Engineer: The target is enoyl-CoA hydratase from Oikopleura dioica.

Target sequence: MNTTTYGAGEVDQALQKISGDEDLTVAAITGTGKYFTSGNDMGDGMKRMMAQNTKTFAALVDTLIDFEKPLAALVNGPAIGIGVTILPHADFVWSSDDATFRTPFTQIGLVPEACSSYLLPQILGSSNANEILLFGTTFTAQELQKLGLVSRIFEKEGFLNASMEALASLSVLPPQSMGLGKSLIKSEKVREILHQNECEVLSTRYTSDEVIEAVMRFNSRK

Starting nanobody, numbered sequentially along the chain: QVQLQESGGGLVQAGSSLRLACAATGSTSGILGMGWYRQAPGKQRGMVAIINSDGSTNYADSVKGRFTISRDNAKNTVYLQMNSLKPEDTATYYCHAGHSLTLPGFVLLLVYWGQGTQVTVSS

Predicted structure:
């Protein structure tokens, strides 16, 4: 079954809808169950990601770039692919202490996405960014806290309750100042990277034989 | 979208009672819990009482035994019965709601606050 555009369109539509909600003070992105961005199997998550068309995904990233309300990422477990590359678009990232972070783009014949080719080198430095983006090295929450992608770590036990309580204490901030401040921090270069660099390259990859063969090899090694 | 509207605040004498209400309207499916926080002048906003979707409650130590939170699920309204009020209970009381939207691959958690209602307890 072909699952093109699955997930990204729904998340984009929801973010756009809540962006106009005058009573919303803070939003956060988290995962379900054990994983932040995947179900029980990374191979299934990669198949769904690979079925997405580039245009729908770029719209989601544009929405994240333009999102004016406070946005946190609450990484409750393993983050893979888009679950890592969307993190720099959140205002801050909090993680459970057992979370892991991995972007196996090369292993599945793809290239970096969500402006990660621009943003992760700035956050992690070239050596660490190349390890995660090009070589698929798995990083821990503690390592990413040292590098500045993760700002707080919580115990896995009770992660959602503790992080939501902390988030509520931060949510009473002037909304116009928040939106204008985020606009000053966010660079127009990010949108240019998305549309002119990454999306053009990615659009040639989703249907390539290299991608199909890499996915088959990846699923066989499990 | 969720909108929260508080009511029931006012000026009362110490030892009196008040009942606050907070009605949630809009897209109310997915509300996890509702509750009350308060902020006195010069102080940080602090939790007063929370009622979760399963009916369990949690109270700040300073109000245990005096305040009771309850919820009418049919109306998506939470109530705070405040008995034996003291001058130190003087604050702006804010309704709070957590809301979850489950999406393919993600959950969005949304934090909503009401505009606040003033409670003033004179000695």
């Amino acid at each position: 079954m072909n699952t093109t555009t699955y997930g990204a369109g729904e998340v984009d539509q929801a973010l756009q809808k809540i962006s106009g909600d005058e009573d919303l003070t803070v939003a956060a992105i988290t995962g379900t169950g054990k994983y932040f961005t995947s179900g029980n199997d990374m191979g299934d998550g990669m198949k769904r990601m690979m079925a997405q068309n580039t245009k729908t995904f770029a719209a989601l990233v544009d929405t994240l770039i333009d999102f004016e309300k406070p946005l946190a990422a609450l990484v409750n477990g393993p983050a893979i692919g888009i679950g890592v590359t969307i993190l720099p678009h959140a205002d801050f990232v909090w993680s459970s202490d057992d979370a892991t972070f991995r972007t196996p783009f090369t292993q599945i014949g793809l290239v970096p996405e969500a402006c990660s080719s621009y943003l992760l080198p700035q956050i992690l430095g070239s050596s660490n960014a190349n390890e995660i983006l090009l070589f698929g090295t798995t990083f821990t929450a503690q390592e990413l806290q040292k590098l500045g992608l993760v700002s707080r770590i919580f115990e896995k036990e009770g992660f959602l309750n503790a992080s939501m309580e902390a988030l509520a204490s931060l949510s009473v901030l002037p909304p116009q100042s928040m939106g204008l401040g985020k606009s000053l921090i966010k660079s127009e270069k990010v949108r240019e990277i998305l549309h002119q660099n990454e999306c053009e390259v990615l659009s040639t990859r989703y249907t390539s034989d290299e991608v199909i063969e890499a996915v088959m090899r990846f699923n066989s090694r499990k | 979208q969720v909108q929260l509207q508080e009511s029931g605040g006012g000026l009362v004498q110490a030892g009196s009672s008040l009942r606050l209400a907070c009605a949630a309207t809009g897209s109310t499916s997915g509300i996890l819990g509702m509750g009350w926080y308060r902020q006195a002048p010069g102080k940080q906003r602090g939790m007063v009482a929370i009622i979760n979707s399963d009916g369990s409650t949690n109270y700040a130590d300073s109000v245990k035994g005096r305040f009771t939170i309850s919820r009418d699920n049919a109306k998506n309204t939470v109530y705070l019965q405040m008995n034996s009020l003291k001058p130190e209970d003087t604050a702006t009381y804010y309704c709070h709601a957590g809301h979850s939207l489950t999406l393919p691959g993600f959950v969005l958690l949304l934090v909503y606050w009401g505009q606040g209602t003033q409670v003033t307890v004179s000695s």

Analyst: All structures and binding effects here are computed, not measured.

Engineer: The first round is Gly105Ser+Phe106Met in the binder's CDR3. Gly105 grazes target Phe36, while Phe106 rests against target Val11, Ile29, Phe36, Thr37 and Ile86. Is the pair likely to strengthen binding?

Analyst: No, it is predicted to be neutral, so the start remains the reference, our best design so far. Met106 keeps only Val11 and Ile29, and Ser105 makes glancing contacts. Binder Val111 gains target Leu167, which may offset the lost packing.

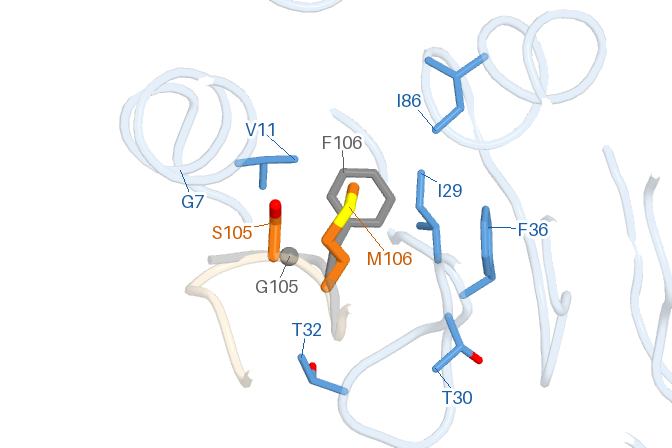
Gly105Ser+Phe106Met near target Val11, Ile29 and Phe36, with old side chains gray, new ones orange and target residues blue. In every panel, a dashed line is a polar contact in that particular model; only those that persist from model to model count as bonds in the text.

Engineer: Leu101 in CDR3 has no stable contact with the target. Does the binder attach better after Leu101Ile?

Analyst: Yes, it is predicted to attach better, and this becomes the reference. Ile101 only brushes target Ile18, so the contacts don't explain the gain.

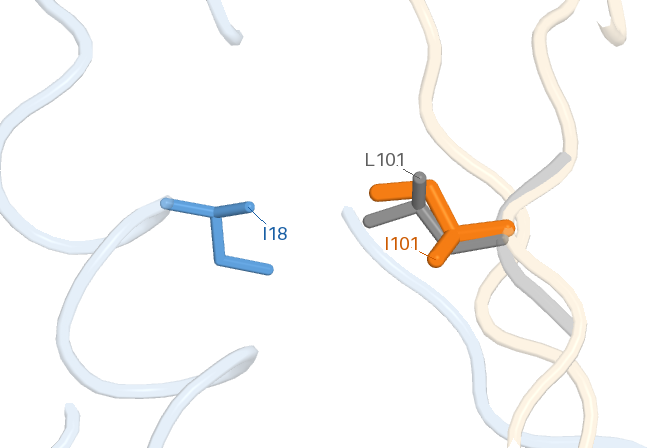
Leu101Ile beside target Ile18.

Engineer: Ile50 in CDR2 just reaches target Glu165. Does Ile50Lys reduce affinity?

Analyst: No, predicted affinity seems steady, and Ile50 stays. Lys50 forms a salt bridge with Glu165, but the cost of pulling water off both charges may cancel the benefit.

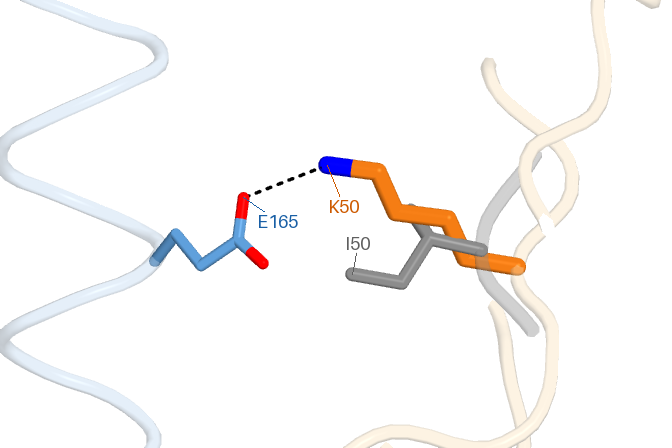
Ile50Lys beside target Glu165.

Engineer: Asn52, also in CDR2, has no lasting target contact. Could Asn52Tyr weaken the interaction?

Analyst: Unlikely; it is expected to stay similar, so the reference stands. Tyr52 lies against target Asn161 and hydrogen-bonds to Glu165. These polar partners may be served just as well by water.

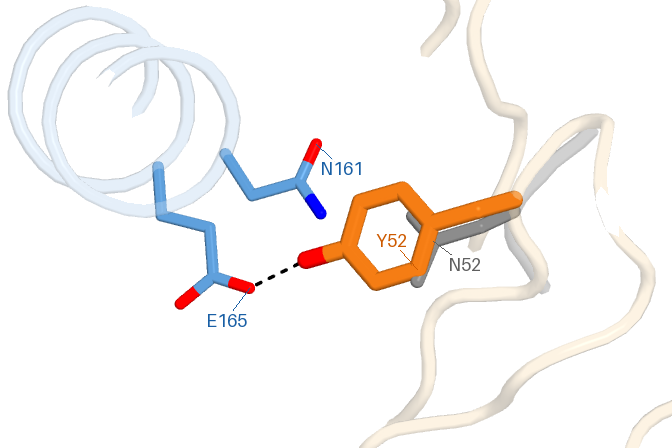
Asn52Tyr with target Asn161 and Glu165.

Engineer: In CDR3, Val107 pairs backbones with target Thr30 and touches Thr30 and Thr32. Leu108 meets target Ala14, Leu15 and Ile29. Is Val107Thr+Leu108Ile likely to strengthen binding?

Analyst: Yes, likely, by the predictions, and both mutations enter the reference. Thr107 keeps Thr30 and hydrogen-bonds to Thr32, as do the backbones of binder Leu103, Gly105 and Phe106. Ile108 loses Ile29. Threonine is shaped like valine but carries a hydroxyl, which may settle the loop around Thr32, though this round alone cannot separate the mutations.

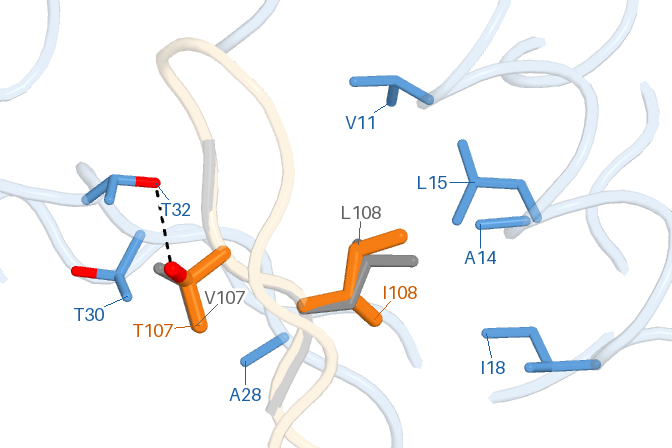
Val107Thr+Leu108Ile with target Ala14, Leu15, Thr30 and Thr32.

Engineer: In this reference, binder Asn52 rests on target Asn161. Does Asn52Tyr make the binder attach better here?

Analyst: No, modelled attachment is about as before, and Asn52 stays. Tyr52 touches the same Asn161, so the ring appears to add little.

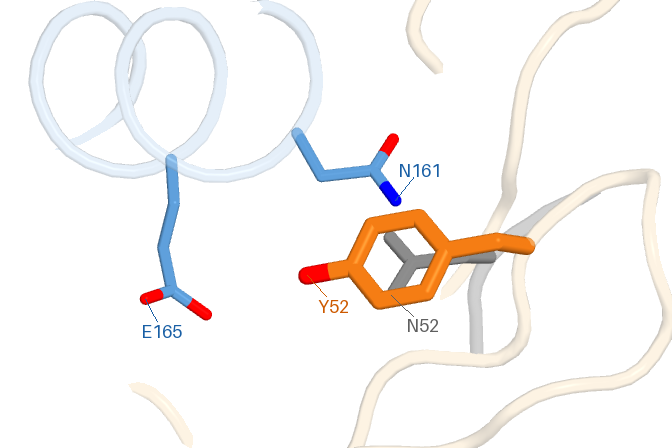
Asn52Tyr near target Asn161 and Glu165.

Engineer: Binder Ile108 sits against Ala14 and Leu15 on a target helix. Does Ile108Tyr reduce affinity?

Analyst: Yes, predicted affinity falls sharply, so Ile108 is kept. Tyr108 cannot be placed reliably, leaving its contacts unknown. A large ring with a polar tip plausibly doesn't fit this hydrophobic spot.

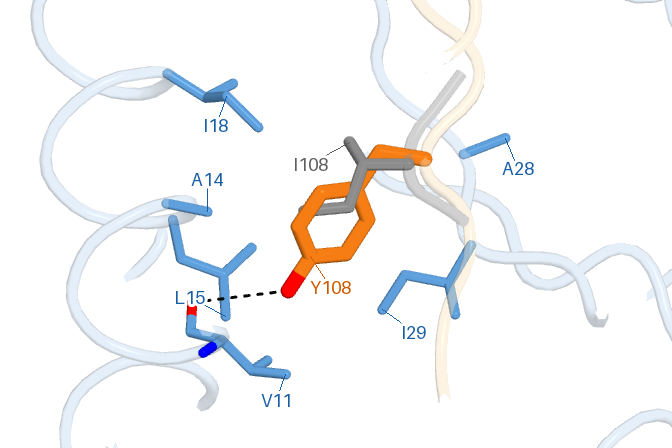
Ile108Tyr with target Ala14, Leu15 and Ile29.

Engineer: Ile108Leu restores the original residue against target Ala14 and Leu15. Could it weaken the interaction?

Analyst: Unlikely; computed binding stays similar, and the reference keeps Ile108. Leu108 regains target Ile29, while binder Leu103 and Gly105 lose their bonds to target Thr32. Since either isomer serves, the earlier paired gain probably comes from Val107Thr.

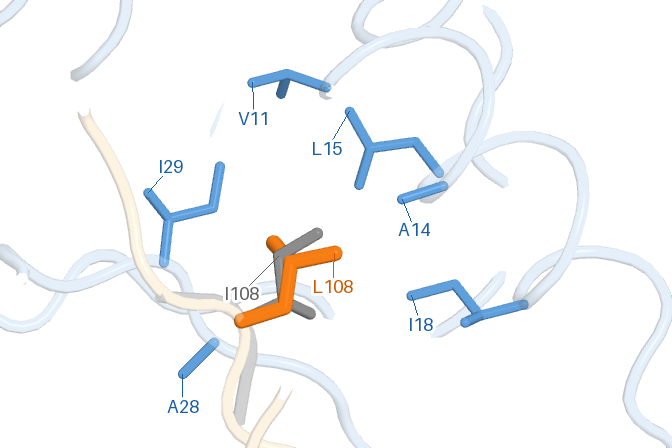
Ile108Leu with target Ala14, Leu15 and Ile29.

Engineer: Binder Gly105 shares a backbone hydrogen bond with target Thr32. Is Gly105Arg likely to strengthen binding?

Analyst: No, the prediction is neutral, and glycine stays. Arg105 keeps that bond, touches target Gly7, hydrogen-bonds to Ser38 and forms a salt bridge with Asp41. Binder Pro104 loses its backbone bond to Gly7, however, and pinning down a long, flexible side chain may use up the remaining gain.

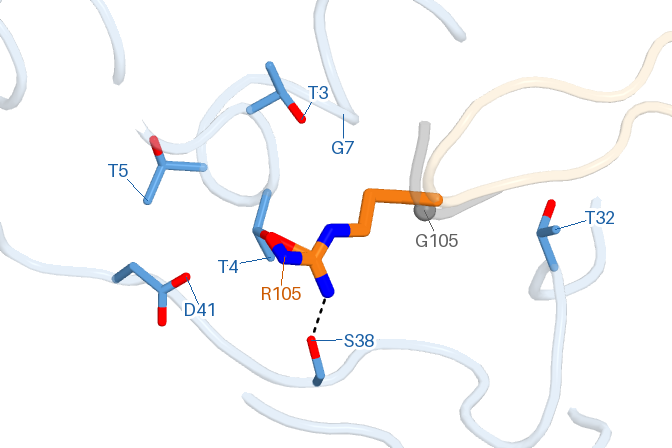
Gly105Arg with target Gly7, Thr32, Ser38 and Asp41.

Engineer: Leu110 in CDR3 nestles against target Ile18, Leu24 and Ala27. Does the binder attach better after Leu110Phe?

Analyst: No, it is predicted to attach less well, so the mutation is dropped. Phe110 keeps Ile18 and Leu24 but loses Ala27, and binder Ile108 comes away from target Ala14 and Leu15. The rigid ring may push the neighboring chain out of position.

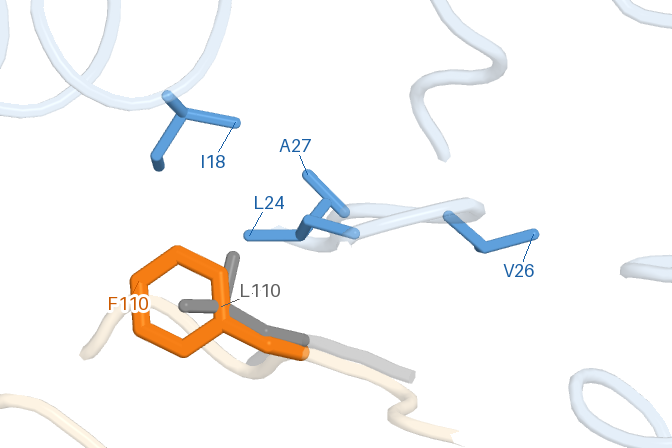
Leu110Phe with target Ile18, Leu24 and Ala27.

Engineer: Binder Asn52 touches target Asn161. Leu103 in CDR3 lies on target Glu10 and Val11, with its backbone bonded to Thr32. Does Asn52Leu+Leu103Phe reduce affinity?

Analyst: Yes, computed affinity drops steeply, and neither mutation is kept. Leu52 still meets Asn161, while Phe103 touches Glu10 and Ala14, giving up Val11 and Thr32. Binder Ile50 and Asn58 also lose target Glu165. Both loops seem disturbed, so neither mutation can be blamed alone.

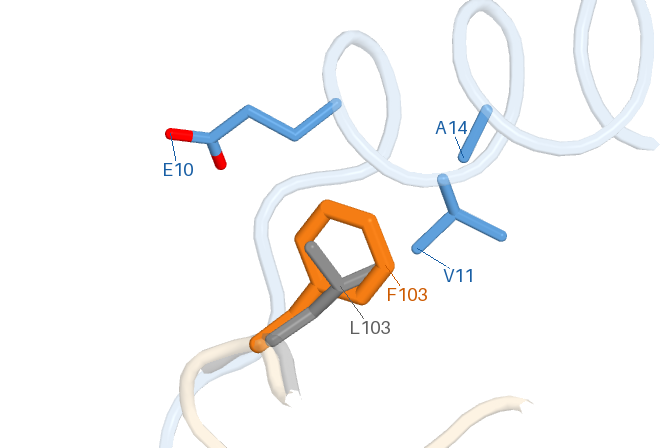
Leu103Phe with target Glu10, Val11 and Ala14.

Engineer: Leu110Gly removes the binder side chain lying against target Ile18, Leu24 and Ala27. Could that weaken the interaction?

Analyst: Unlikely; it is predicted to strengthen it, and Gly110 joins the reference. Glycine only skims the target, but binder Leu109 gains target Ala28, and binder His96 and Val111 gain target Ala168. With phenylalanine worse and glycine better than leucine, less bulk here may let the neighbors seat more closely.

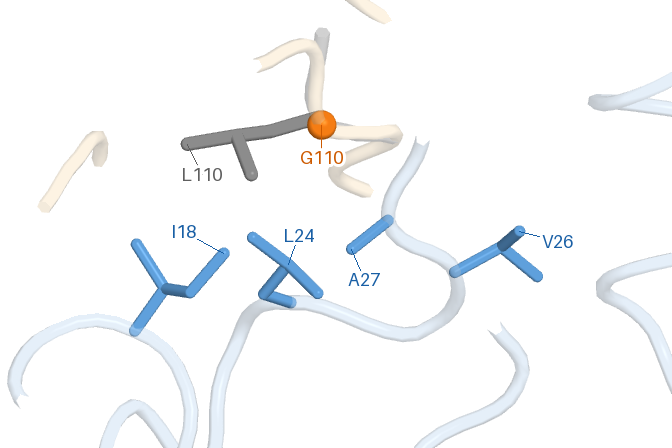
Leu110Gly with target Ile18, Leu24, Val26 and Ala27.

Engineer: Leu109 in CDR3 pairs backbones with target Ala28 and presses against Ala28, Thr30 and Met164. Is Leu109Gln likely to strengthen binding?

Analyst: No, it is predicted to weaken it greatly, so Leu109 stays. Gln109 keeps those contacts and adds a hydrogen bond to Thr30, while binder Gly105 loses its bond to target Thr32. The added bond probably cannot repay burying a polar amide beside Ala28 and Met164.

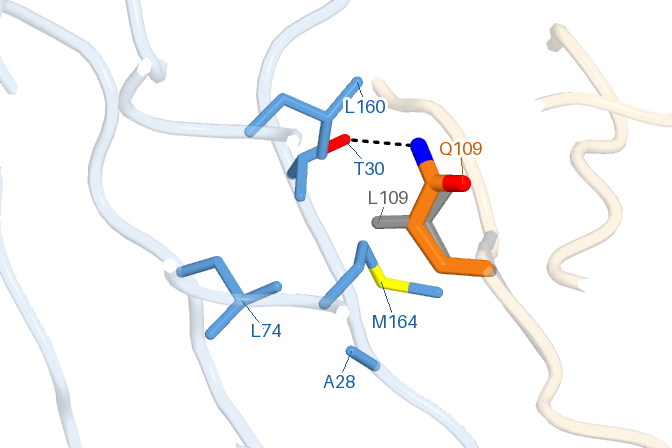
Leu109Gln with target Ala28, Thr30 and Met164.

Engineer: In CDR3, His96 touches target Ala168. Val111 pairs backbones with target Thr25 and Val26 and leans on Val26 and Ala168. Does the binder attach better after His96Gln+Val111Ala?

Analyst: No, modelled attachment is weaker, and the reference is unchanged. Gln96 still touches Ala168. Ala111 keeps the backbone bonds but loses valine's packing, a plausible cause, although the two mutations aren't tested separately.

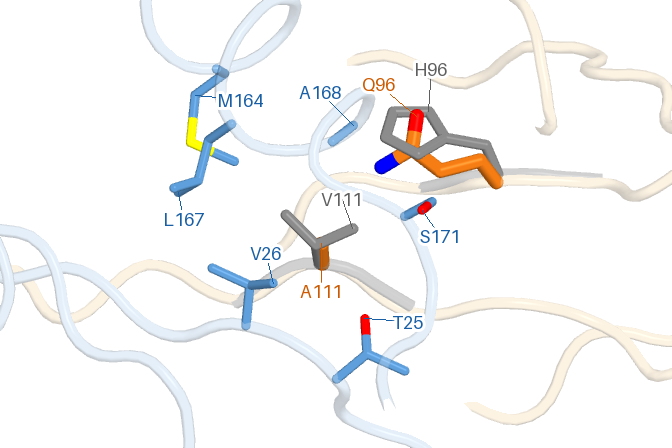
His96Gln+Val111Ala with target Thr25, Val26 and Ala168.

Engineer: Which design comes out best overall?

Analyst: The one carrying Leu101Ile+Val107Thr+Leu108Ile+Leu110Gly. It is predicted to bind far better than the start, and its interface is modelled with confidence.

Its sequence: QVQLQESGGGLVQAGSSLRLACAATGSTSGILGMGWYRQAPGKQRGMVAIINSDGSTNYADSVKGRFTISRDNAKNTVYLQMNSLKPEDTATYYCHAGHSITLPGFTILGVYWGQGTQVTVSS

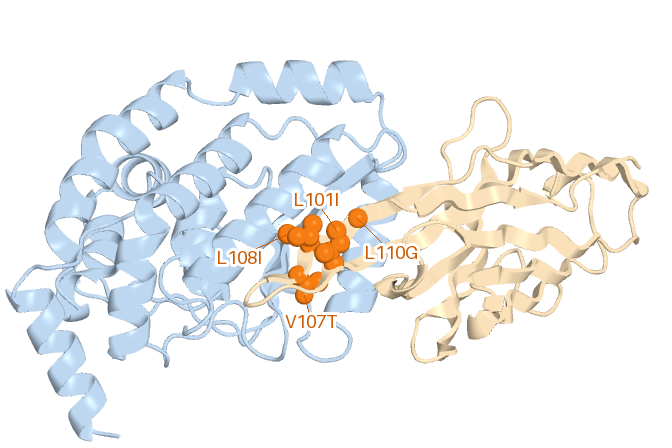
The whole final complex, with the target pale blue, the binder pale orange and the side chains that differ from the start as orange spheres.

Engineer: What does this target want from a binder?

Analyst: The predictions favor a CDR3 that runs alongside the target's Thr25 to Thr30 strand, bonded through the backbones of binder residues 107, 109 and 111. They favor threonine at 107 to hydrogen-bond with target Thr32, isoleucine or leucine at 108 against target Leu15, and hydrophobic leucine at 109 against target Met164. Glycine is preferred at 110, probably valine at 111, and isoleucine at 101 for unclear reasons.

Around that core, binder Leu103 and Phe106 cover target Val11, with methionine apparently tolerated at 106. Binder Tyr112 and Trp113 hydrogen-bond to target Asp21 and Ser171 respectively, though no round tests them.

The predictions disfavor tyrosine at 108, phenylalanine at 110, polar glutamine at 109, and the pairs Asn52Leu+Leu103Phe and His96Gln+Val111Ala. Extra salt bridges or hydrogen bonds from binder positions 50, 52 and 105 bring no clear predicted gain, so a close fit along the strand appears to matter more than added polar contacts around it.